# A nanobody against the UPF0102 protein CAP35_10825

## The starting design

The target is CAP35_10825, a UPF0102 protein from Chitinophagaceae, and the binder is a nanobody. All structures and outcomes here are computed, with no binding measurements behind them.

Target sequence: MGKHKETGIKGEHIAENFLLKKGYNVLFTNWRSGKKEVDIIAETAGTIVIVEVKTRRNFDFGFPEEAVTPAKQAHLKAAAEVFFDQNRQYQDVRFDIISILLKGDAVAEIKHFEDAFY

Starting binder: QVQLVESGGGLVQVGGSLRLSCVVSGSLSENDILGWYRQAPGKRREMVADIARRGLTFYAGSVKGRFTISRDNAKKTSYLQMNNVKPEDTGVYYCRLLASDEYWGQGTQVTVSS

Modelled complex:
């Protein structure tokens, strides 16, 4: 409960810093509009990047791209639509996954899957 | 039970146009994404276009500017307008509904001839 939430918050912070170091403009973290939620909304070269952050502490029970269900993909696409309704200056979108493996308090691995699904 | 029925496939000459239609049985919700995928012989099924409820569209780079996806929510129908078709557009075109699960139509053949 508390440890699971702490792991997710730490992962999102790690992912934010990772994207900043790559030269992305991080527009929002934990973006919400109604029931729509997105972990990170970033921008690079005029493209909006909707980022799902996956954080693991022990065994990897699957690859990050395999863990994004049809329902989650539909949710993120619907959230992007709401975002563009509120930010009409943008037109292009990409969906990424950032997978973070933690060992204790240390980051053991960060993987960034660009265009993880369409 | 959700079913998707494609129509509009056929033979089209290079540079020509064709319009595909897909009718969805059952109810659509606010998160439901309609789309079109295609599969050429011996290749993997690939994304062509998706459209969200209010009209946000997504296109494969290979079709951007030539194909247009649209939807009519009252008729529960998606359309793929294919313009300036090329030989590489040949394949079976599948309608897809992305919802609580992923649902597919039976496919409709598009053949581009010179």
């Amino acid at each position: 409960m508390g440890k699971h939430k702490e792991t997710g918050i730490k992962g999102e912070h790690i992912a934010e810093n990772f994207l900043l170091k790559k030269g992305y403009n991080v527009l929002f973290t934990n973006w919400r509009s109604g029931k729509k939620e997105v972990d990170i909304i970033a921008e690079t070269a005029g493209t909006i990047v909707i980022v799902e952050v996956k954080t693991r502490r022990n065994f990897d029970f699957g690859f990050p791209e395999e863990a994004v269900t049809p329902a989650k993909q539909a949710h993120l696409k619907a959230a992007a639509e709401v975002f563009f309704d509120q930010n009409r200056q943008y037109q292009d979108v990409r969906f990424d996954i950032i997978s973070i493996l933690l060992k204790g308090d240390a980051v053991a691995e960060i993987k960034h899957f660009e265009d993880a699904f369409y | 039970q959700v079913q998707l029925v494609e129509s509009g496939g056929g033979l089209v000459q290079v540079g020509g146009s064709l319009r595909l239609s897909c009718v969805v049985s059952g109810s659509l919700s606010e998160n439901d994404i309609l789309g079109w995928y295609r599969q050429a012989p011996g290749k993997r099924r690939e994304m062509v276009a998706d459209i969200a409820r209010r009209g946000l569209t997504f296109y494969a780079g290979s079709v951007k500017g030539r194909f247009t996806i649209s939807r009519d929510n009252a008729k529960k129908t998606s359309y793929l307008q294919m313009n300036n078709v090329k030989p590489e557009d040949t394949g079976v075109y599948y309608c897809r509904l992305l919802a609580s699960d992923e649902y597919w139509g039976q496919g409709t053949q598009v053949t581009v001839s010179s």

Numbering is sequential along each chain and follows no antibody scheme.

The nanobody sits mainly against a helical stretch of the target. In CDR1, Glu30 and Asn31 meet target Lys36, while Ile33 rests against Ala74 and Lys77. In CDR2, Asp50 forms a salt bridge with target Lys77, the backbone hydrogen-bonds to Glu81, and Leu56 and Phe58 cover largely nonpolar surface. CDR3 reaches target Pro70 through Ala74, and framework Met47 touches target Tyr118.

Each round modifies the best design so far, called the parent. Changes always refer to binder residues.

## Round 1: p.Arg53Tyr

Taken on its own, p.Arg53Tyr appears to favor predicted binding. In CDR2, Arg53 only grazes target Glu81, whereas Tyr53 makes a backbone hydrogen bond to it. Since that bond involves the main chain, tyrosine may help by settling the loop's shape. This variant becomes the parent.

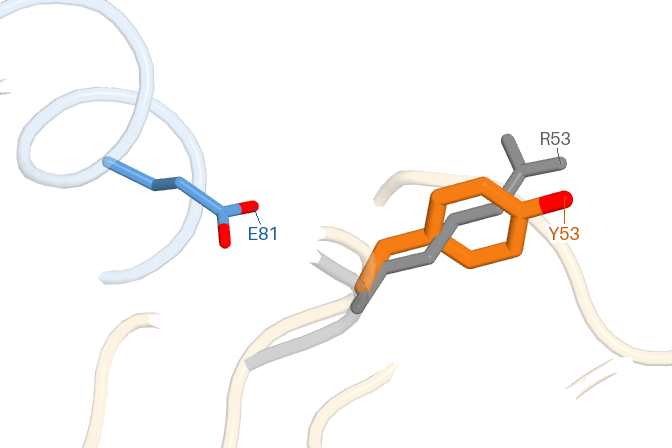
The change p.Arg53Tyr near target Glu81, with the old side chain gray, the new one orange and target residues blue. Here and below, any dashes link polar atoms that lie close in one sampled model; the text goes by what most predictions agree on, which may be fewer bonds.

## Round 2: p.Asn31Asp + p.Tyr53Glu

Carrying p.Asn31Asp + p.Tyr53Glu, the binder forms a weaker predicted interaction than the parent. In CDR1, position 31 trades a hydrogen bond with target Lys36 for a salt bridge and still touches Ala78. Glu53 loses the backbone bond and brings a negative charge close to target Glu81. Repulsion is a plausible cause, though this pair alone cannot show it. The parent stays.

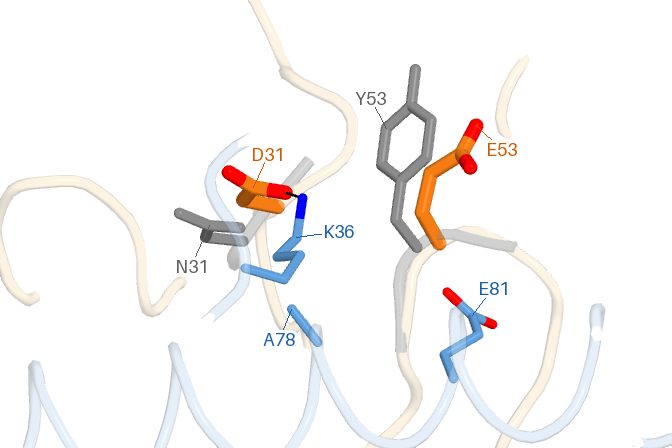
The changes p.Asn31Asp + p.Tyr53Glu with target Lys36, Ala78 and Glu81.

## Round 3: p.Asn31Asp

In this binder, p.Asn31Asp leaves predicted binding about the same. The salt bridge to target Lys36 forms again and the Ala78 contact remains. Pairing charges may gain little when a hydrogen bond already exists and the ions must shed water. The change is not kept, but it points to Glu53 as the liability in round 2.

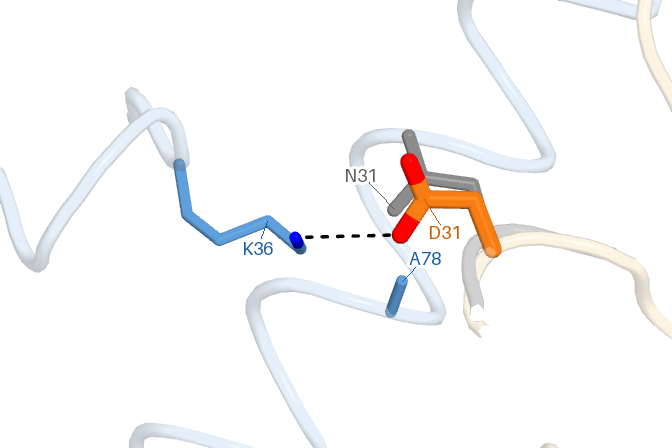
The change p.Asn31Asp with target Lys36 and Ala78.

## Round 4: p.Asp50Leu

Once p.Asp50Leu is introduced, the predicted interaction weakens sharply, and the binder cannot be placed reliably. In the parent, CDR2's Asp50 pairs with target Lys77. Leucine cannot offset that positive charge, which probably matters because the lysine is flanked by the binder's nonpolar Ile33 and Phe58. Asp50 stays.

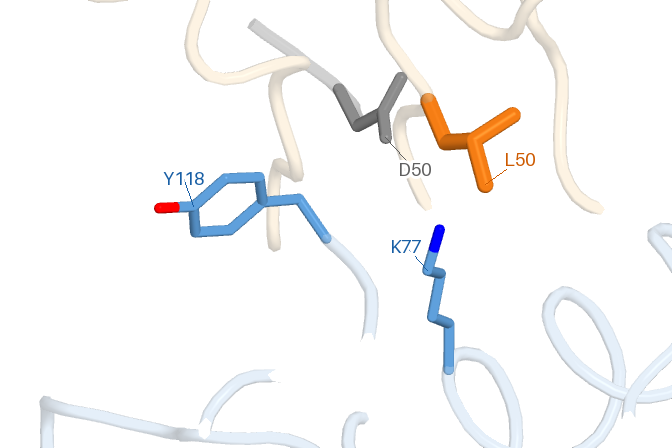
The change p.Asp50Leu with target Lys77 and Tyr118.

## Round 5: p.Gly55Ser

The binder with p.Gly55Ser is predicted to underperform the parent by a wide margin. Gly55 in CDR2 makes a backbone hydrogen bond to target Glu81, while the variant has no trustworthy binding position. Glycine fits tight spaces and adopts backbone angles that other residues resist, and the loop may need either property. The change is dropped.

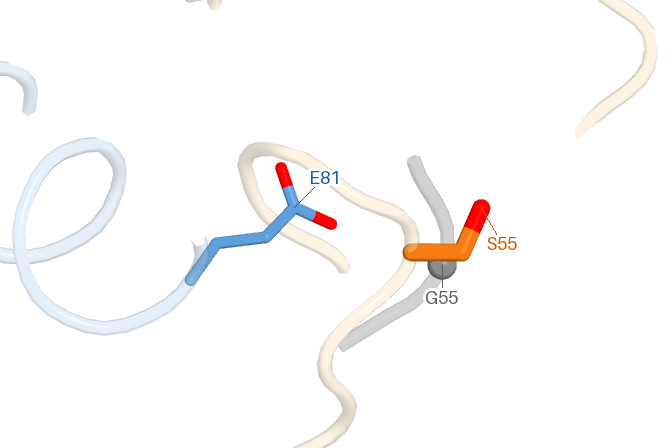
The change p.Gly55Ser near target Glu81, with the variant laid onto the parent's pose.

## Round 6: p.Gly55Gln + p.Phe58Gly

Taken together, p.Gly55Gln + p.Phe58Gly appear to strongly disfavor predicted binding. The modelled arrangement is too uncertain to read. Glutamine adds bulk beside target Glu81, and glycine removes the CDR2 ring that lies against target Lys77, Val93 and Phe95. Either could be responsible, and neither is kept.

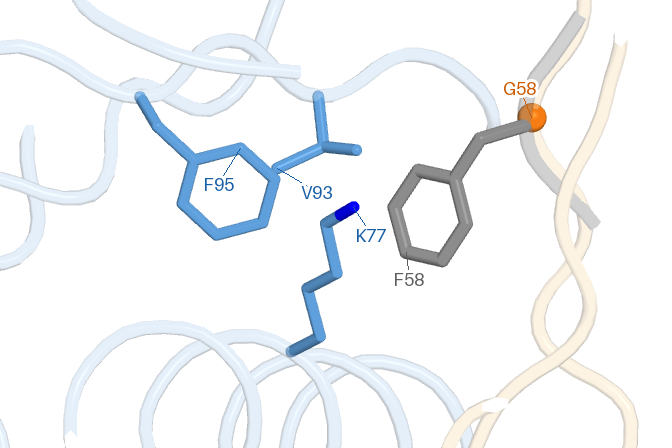
The change p.Phe58Gly with target Lys77, Val93 and Phe95, overlaid on the parent's pose.

## Round 7: p.Ala52Ser

Carrying p.Ala52Ser, the binder forms a far weaker predicted interaction than the parent. The methyl group of Ala52 in CDR2 nestles against target Glu81, and with serine no dependable complex emerges. The added hydroxyl may crowd a snug site or be buried without a suitable partner. Alanine is retained.

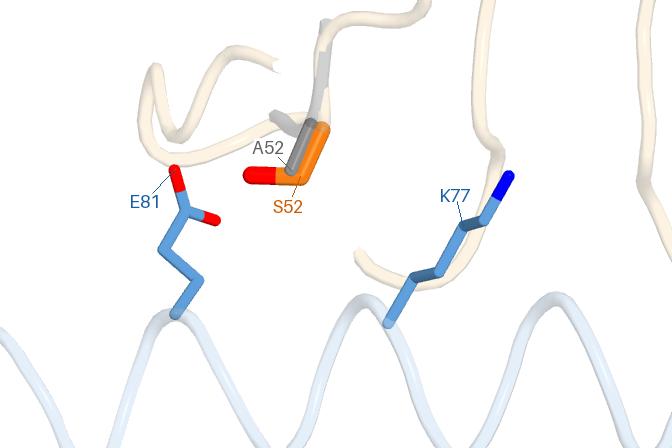
The change p.Ala52Ser with target Lys77 and Glu81, overlaid on the parent's pose.

## Round 8: p.Leu98Pro

In this binder, p.Leu98Pro boosts predicted binding. Leu98 in CDR3 leans on target Pro70, Gln73 and Ala74; Pro98 instead makes a main-chain hydrogen bond with Ala71.

The effects spread. Binder Ile33 now touches target Ala78, and framework Ala60 touches Tyr118. Binder Arg96 no longer sits near the like charge of target Lys77, although Glu102 loses Pro70. A more compact residue may let the nanobody seat itself better. This variant becomes the parent.

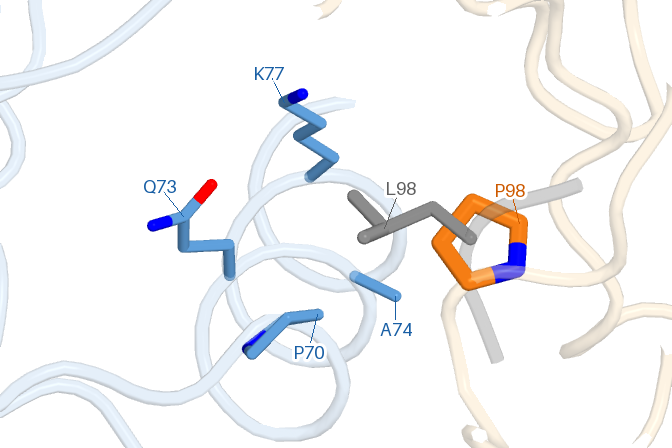
The change p.Leu98Pro with target Pro70, Gln73, Ala74 and Lys77.

## Round 9: p.Phe58Tyr + p.Ala99Ser

Once p.Phe58Tyr + p.Ala99Ser are introduced, the predicted interaction weakens greatly, leaving the binder's position uncertain. Each adds a hydroxyl: one to the ring against target Lys77, Val93 and Phe95, the other to a CDR3 residue that now only brushes Ala71 and Ala74. These largely nonpolar surroundings may suit a hydroxyl poorly, but the two effects cannot be separated. Both are discarded.

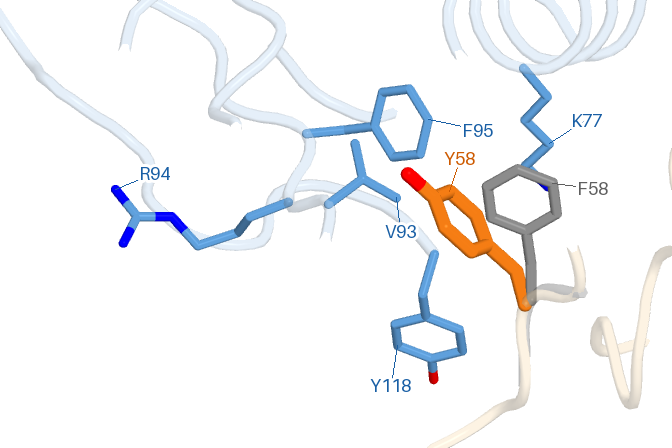
The change p.Phe58Tyr with target Lys77, Val93, Arg94, Phe95 and Tyr118, overlaid on the parent's pose.

## Round 10: p.Tyr59Phe

The binder with p.Tyr59Phe roughly matches the parent in predicted binding. Either ring at this CDR2 position makes only glancing contact with target Tyr118, so the hydroxyl seems to contribute little. The parent keeps tyrosine.

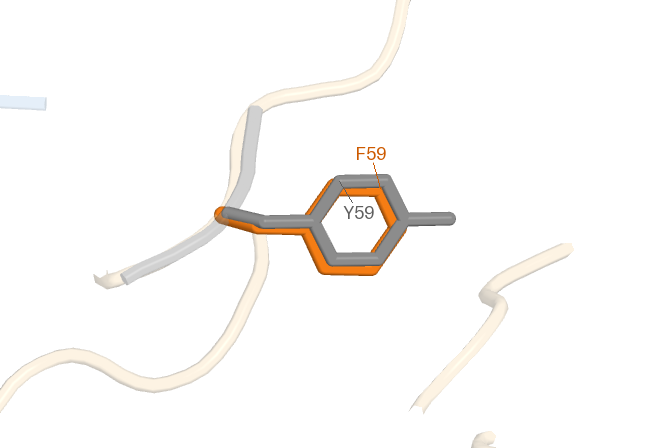
The change p.Tyr59Phe, with no target residue close enough to be drawn.

## Round 11: p.Pro98Leu + p.Glu102Asp

As a pair, p.Pro98Leu + p.Glu102Asp appear to disfavor predicted binding heavily. Leu98 returns to target Pro70, Gln73 and Ala74, and the main-chain bond with Ala71 passes to binder Ala99. Asp102 in CDR3 touches target Pro70, where Glu102 has no lasting contact. However, binder Ile33 loses Ala78 and Ala60 loses Tyr118. This largely undoes round 8, which implicates leucine, though Asp102 may contribute. The parent stands.

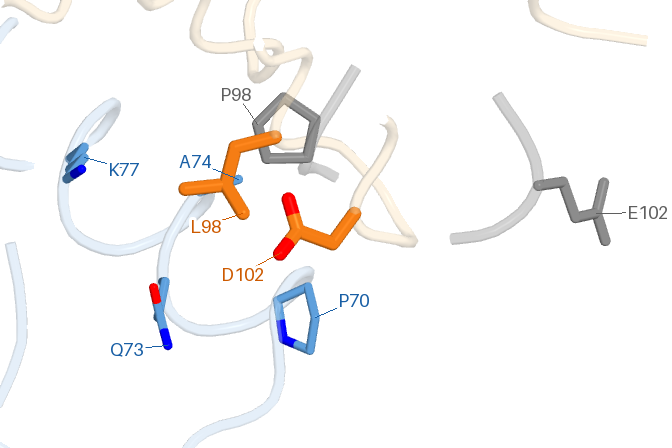
The changes p.Pro98Leu + p.Glu102Asp with target Pro70, Gln73, Ala74 and Lys77.

## Round 12: p.Leu56Val

Carrying p.Leu56Val, the binder forms a weaker predicted interaction than the parent. Leu56 in CDR2 spans target Ala80, Glu81 and Phe84. Valine keeps the Glu81 contact and backbone bond but loses Ala80 and Phe84, apparently being too short to cover this hydrophobic patch. Leucine stays.

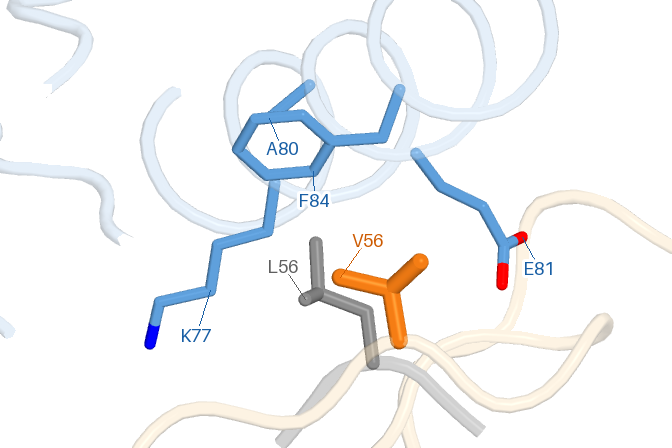
The change p.Leu56Val with target Lys77, Ala80, Glu81 and Phe84.

## Round 13: p.Tyr53Leu + p.Pro98Leu

In this binder, p.Tyr53Leu + p.Pro98Leu greatly reduce predicted binding. Leu53 preserves the backbone bond to target Glu81, while Leu98 swaps the Ala71 bond for its former side-chain contacts. Binder Glu30 regains target Lys36 and Asn31 regains Ala78, but Ile33 loses Ala78, Ala60 loses Tyr118, and Arg96 again approaches Lys77. Leu98 is once more a suspect, although the share due to Leu53 is unknown. Neither is adopted.

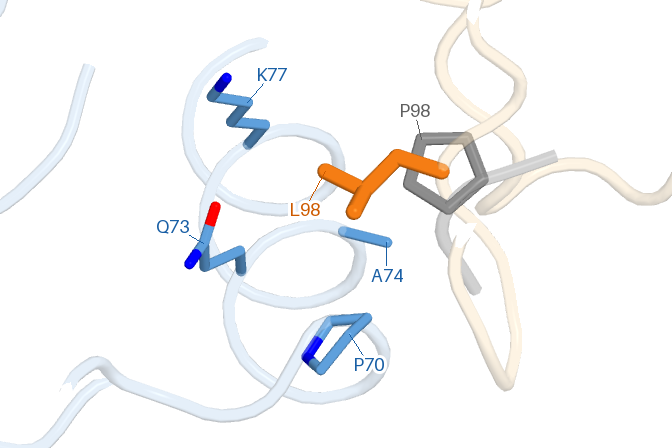
The change p.Pro98Leu with target Pro70, Gln73, Ala74 and Lys77.

## Round 14: p.Asn31Asp + p.Pro98Val

Once p.Asn31Asp + p.Pro98Val are introduced, the predicted interaction strengthens. Asp31 turns the hydrogen bond with target Lys36 into a salt bridge. Val98 gives up the Ala71 bond and fits against target Pro70 and Ala74. Binder Glu102 regains Pro70, and Arg96 returns near Lys77, so that repulsion seems tolerable.

Valine may supply nonpolar contact without leucine's length. Asp31 was neutral in an earlier parent, but neither change is tested alone in this one, so the gain belongs to the pair. Both are carried forward.

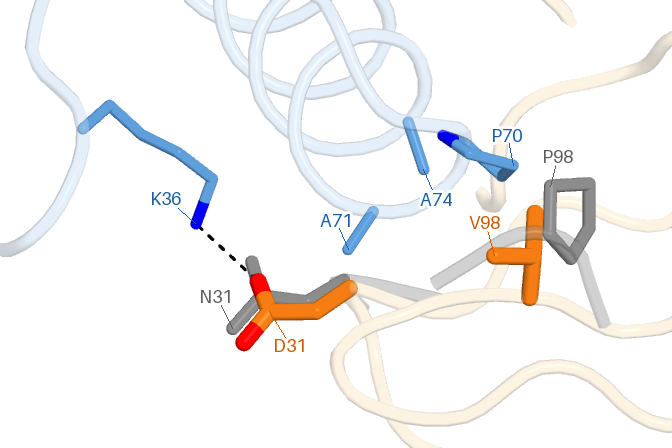
The changes p.Asn31Asp + p.Pro98Val with target Lys36, Pro70, Ala71 and Ala74.

## Round 15: p.Arg54Val + p.Gly55Asn

The binder with p.Arg54Val + p.Gly55Asn falls far below the parent in predicted binding, and no credible placement is found. In the parent's CDR2, Arg54 lies against target Glu81 and forms a salt bridge with Asp85, while both residues bond to Glu81 through the backbone. Valine cannot form that bridge, and asparagine again displaces glycine. Either loss might suffice, and both changes are dropped.

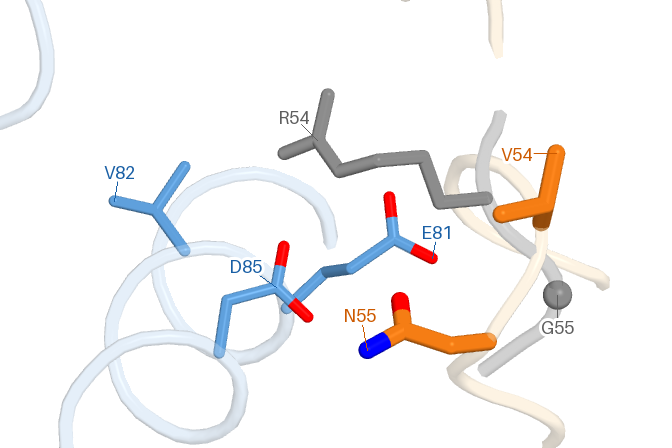
The changes p.Arg54Val + p.Gly55Asn with target Glu81, Val82 and Asp85, overlaid on the parent's pose.

## Round 16: p.Leu56Trp

Taken on its own, p.Leu56Trp appears to disfavor predicted binding. Tryptophan keeps the backbone bond, touches target Glu81 and Phe84, and reaches Gln91, but it loses Ala80. Valine also lost Ala80, suggesting that this patch rewards leucine's shape more than sheer size. The parent is unchanged.

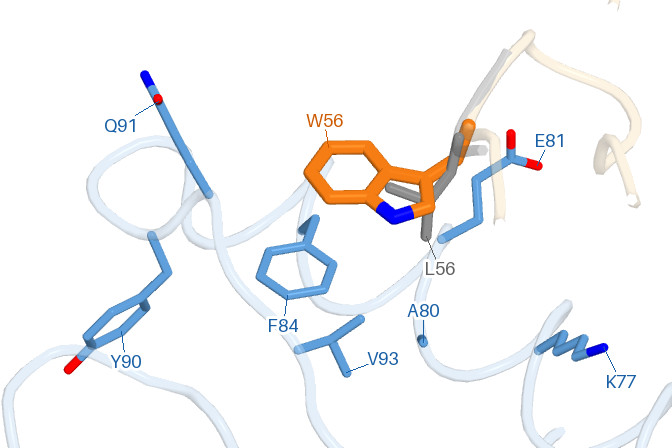
The change p.Leu56Trp amid target Lys77, Ala80, Glu81, Phe84, Tyr90, Gln91 and Val93.

## The final design

The best design comes from round 14 and differs from the start by p.Asn31Asp + p.Arg53Tyr + p.Leu98Val. Its predicted binding is far better, and its interface is modelled with confidence.

Final binder: QVQLVESGGGLVQVGGSLRLSCVVSGSLSEDDILGWYRQAPGKRREMVADIAYRGLTFYAGSVKGRFTISRDNAKKTSYLQMNNVKPEDTGVYYCRLVASDEYWGQGTQVTVSS

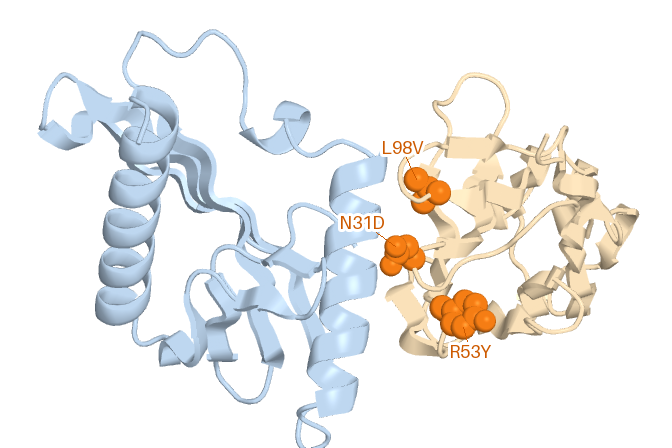
The final complex, with the target pale blue, the binder pale orange and side chains that differ from the start as orange spheres.

## What this target wants from a binder

The predictions favor a closely fitted CDR2. Binder Asp50 supplies an acid for target Lys77, while small Ala52, Gly55 and the backbone from positions 53 to 56 accommodate Glu81. Tyrosine is preferred to arginine or glutamate at 53, and leucine best covers target Ala80 and Phe84 from position 56. Arg54, paired with target Asp85, and Phe58, against Val93 and Phe95, look worth keeping, though neither was changed alone.

In CDR3, the predictions favor a compact nonpolar residue at 98, near target Pro70 and Ala74, with valine alongside Asp31 faring best. Position 31 accepts asparagine or aspartate opposite target Lys36, and position 59 accepts tyrosine or phenylalanine.

The predictions argue against losing the charge at 50, adding a hydroxyl at 52, placing an acid at 53, adding a side chain at 55, shrinking or enlarging Leu56, and restoring leucine at 98.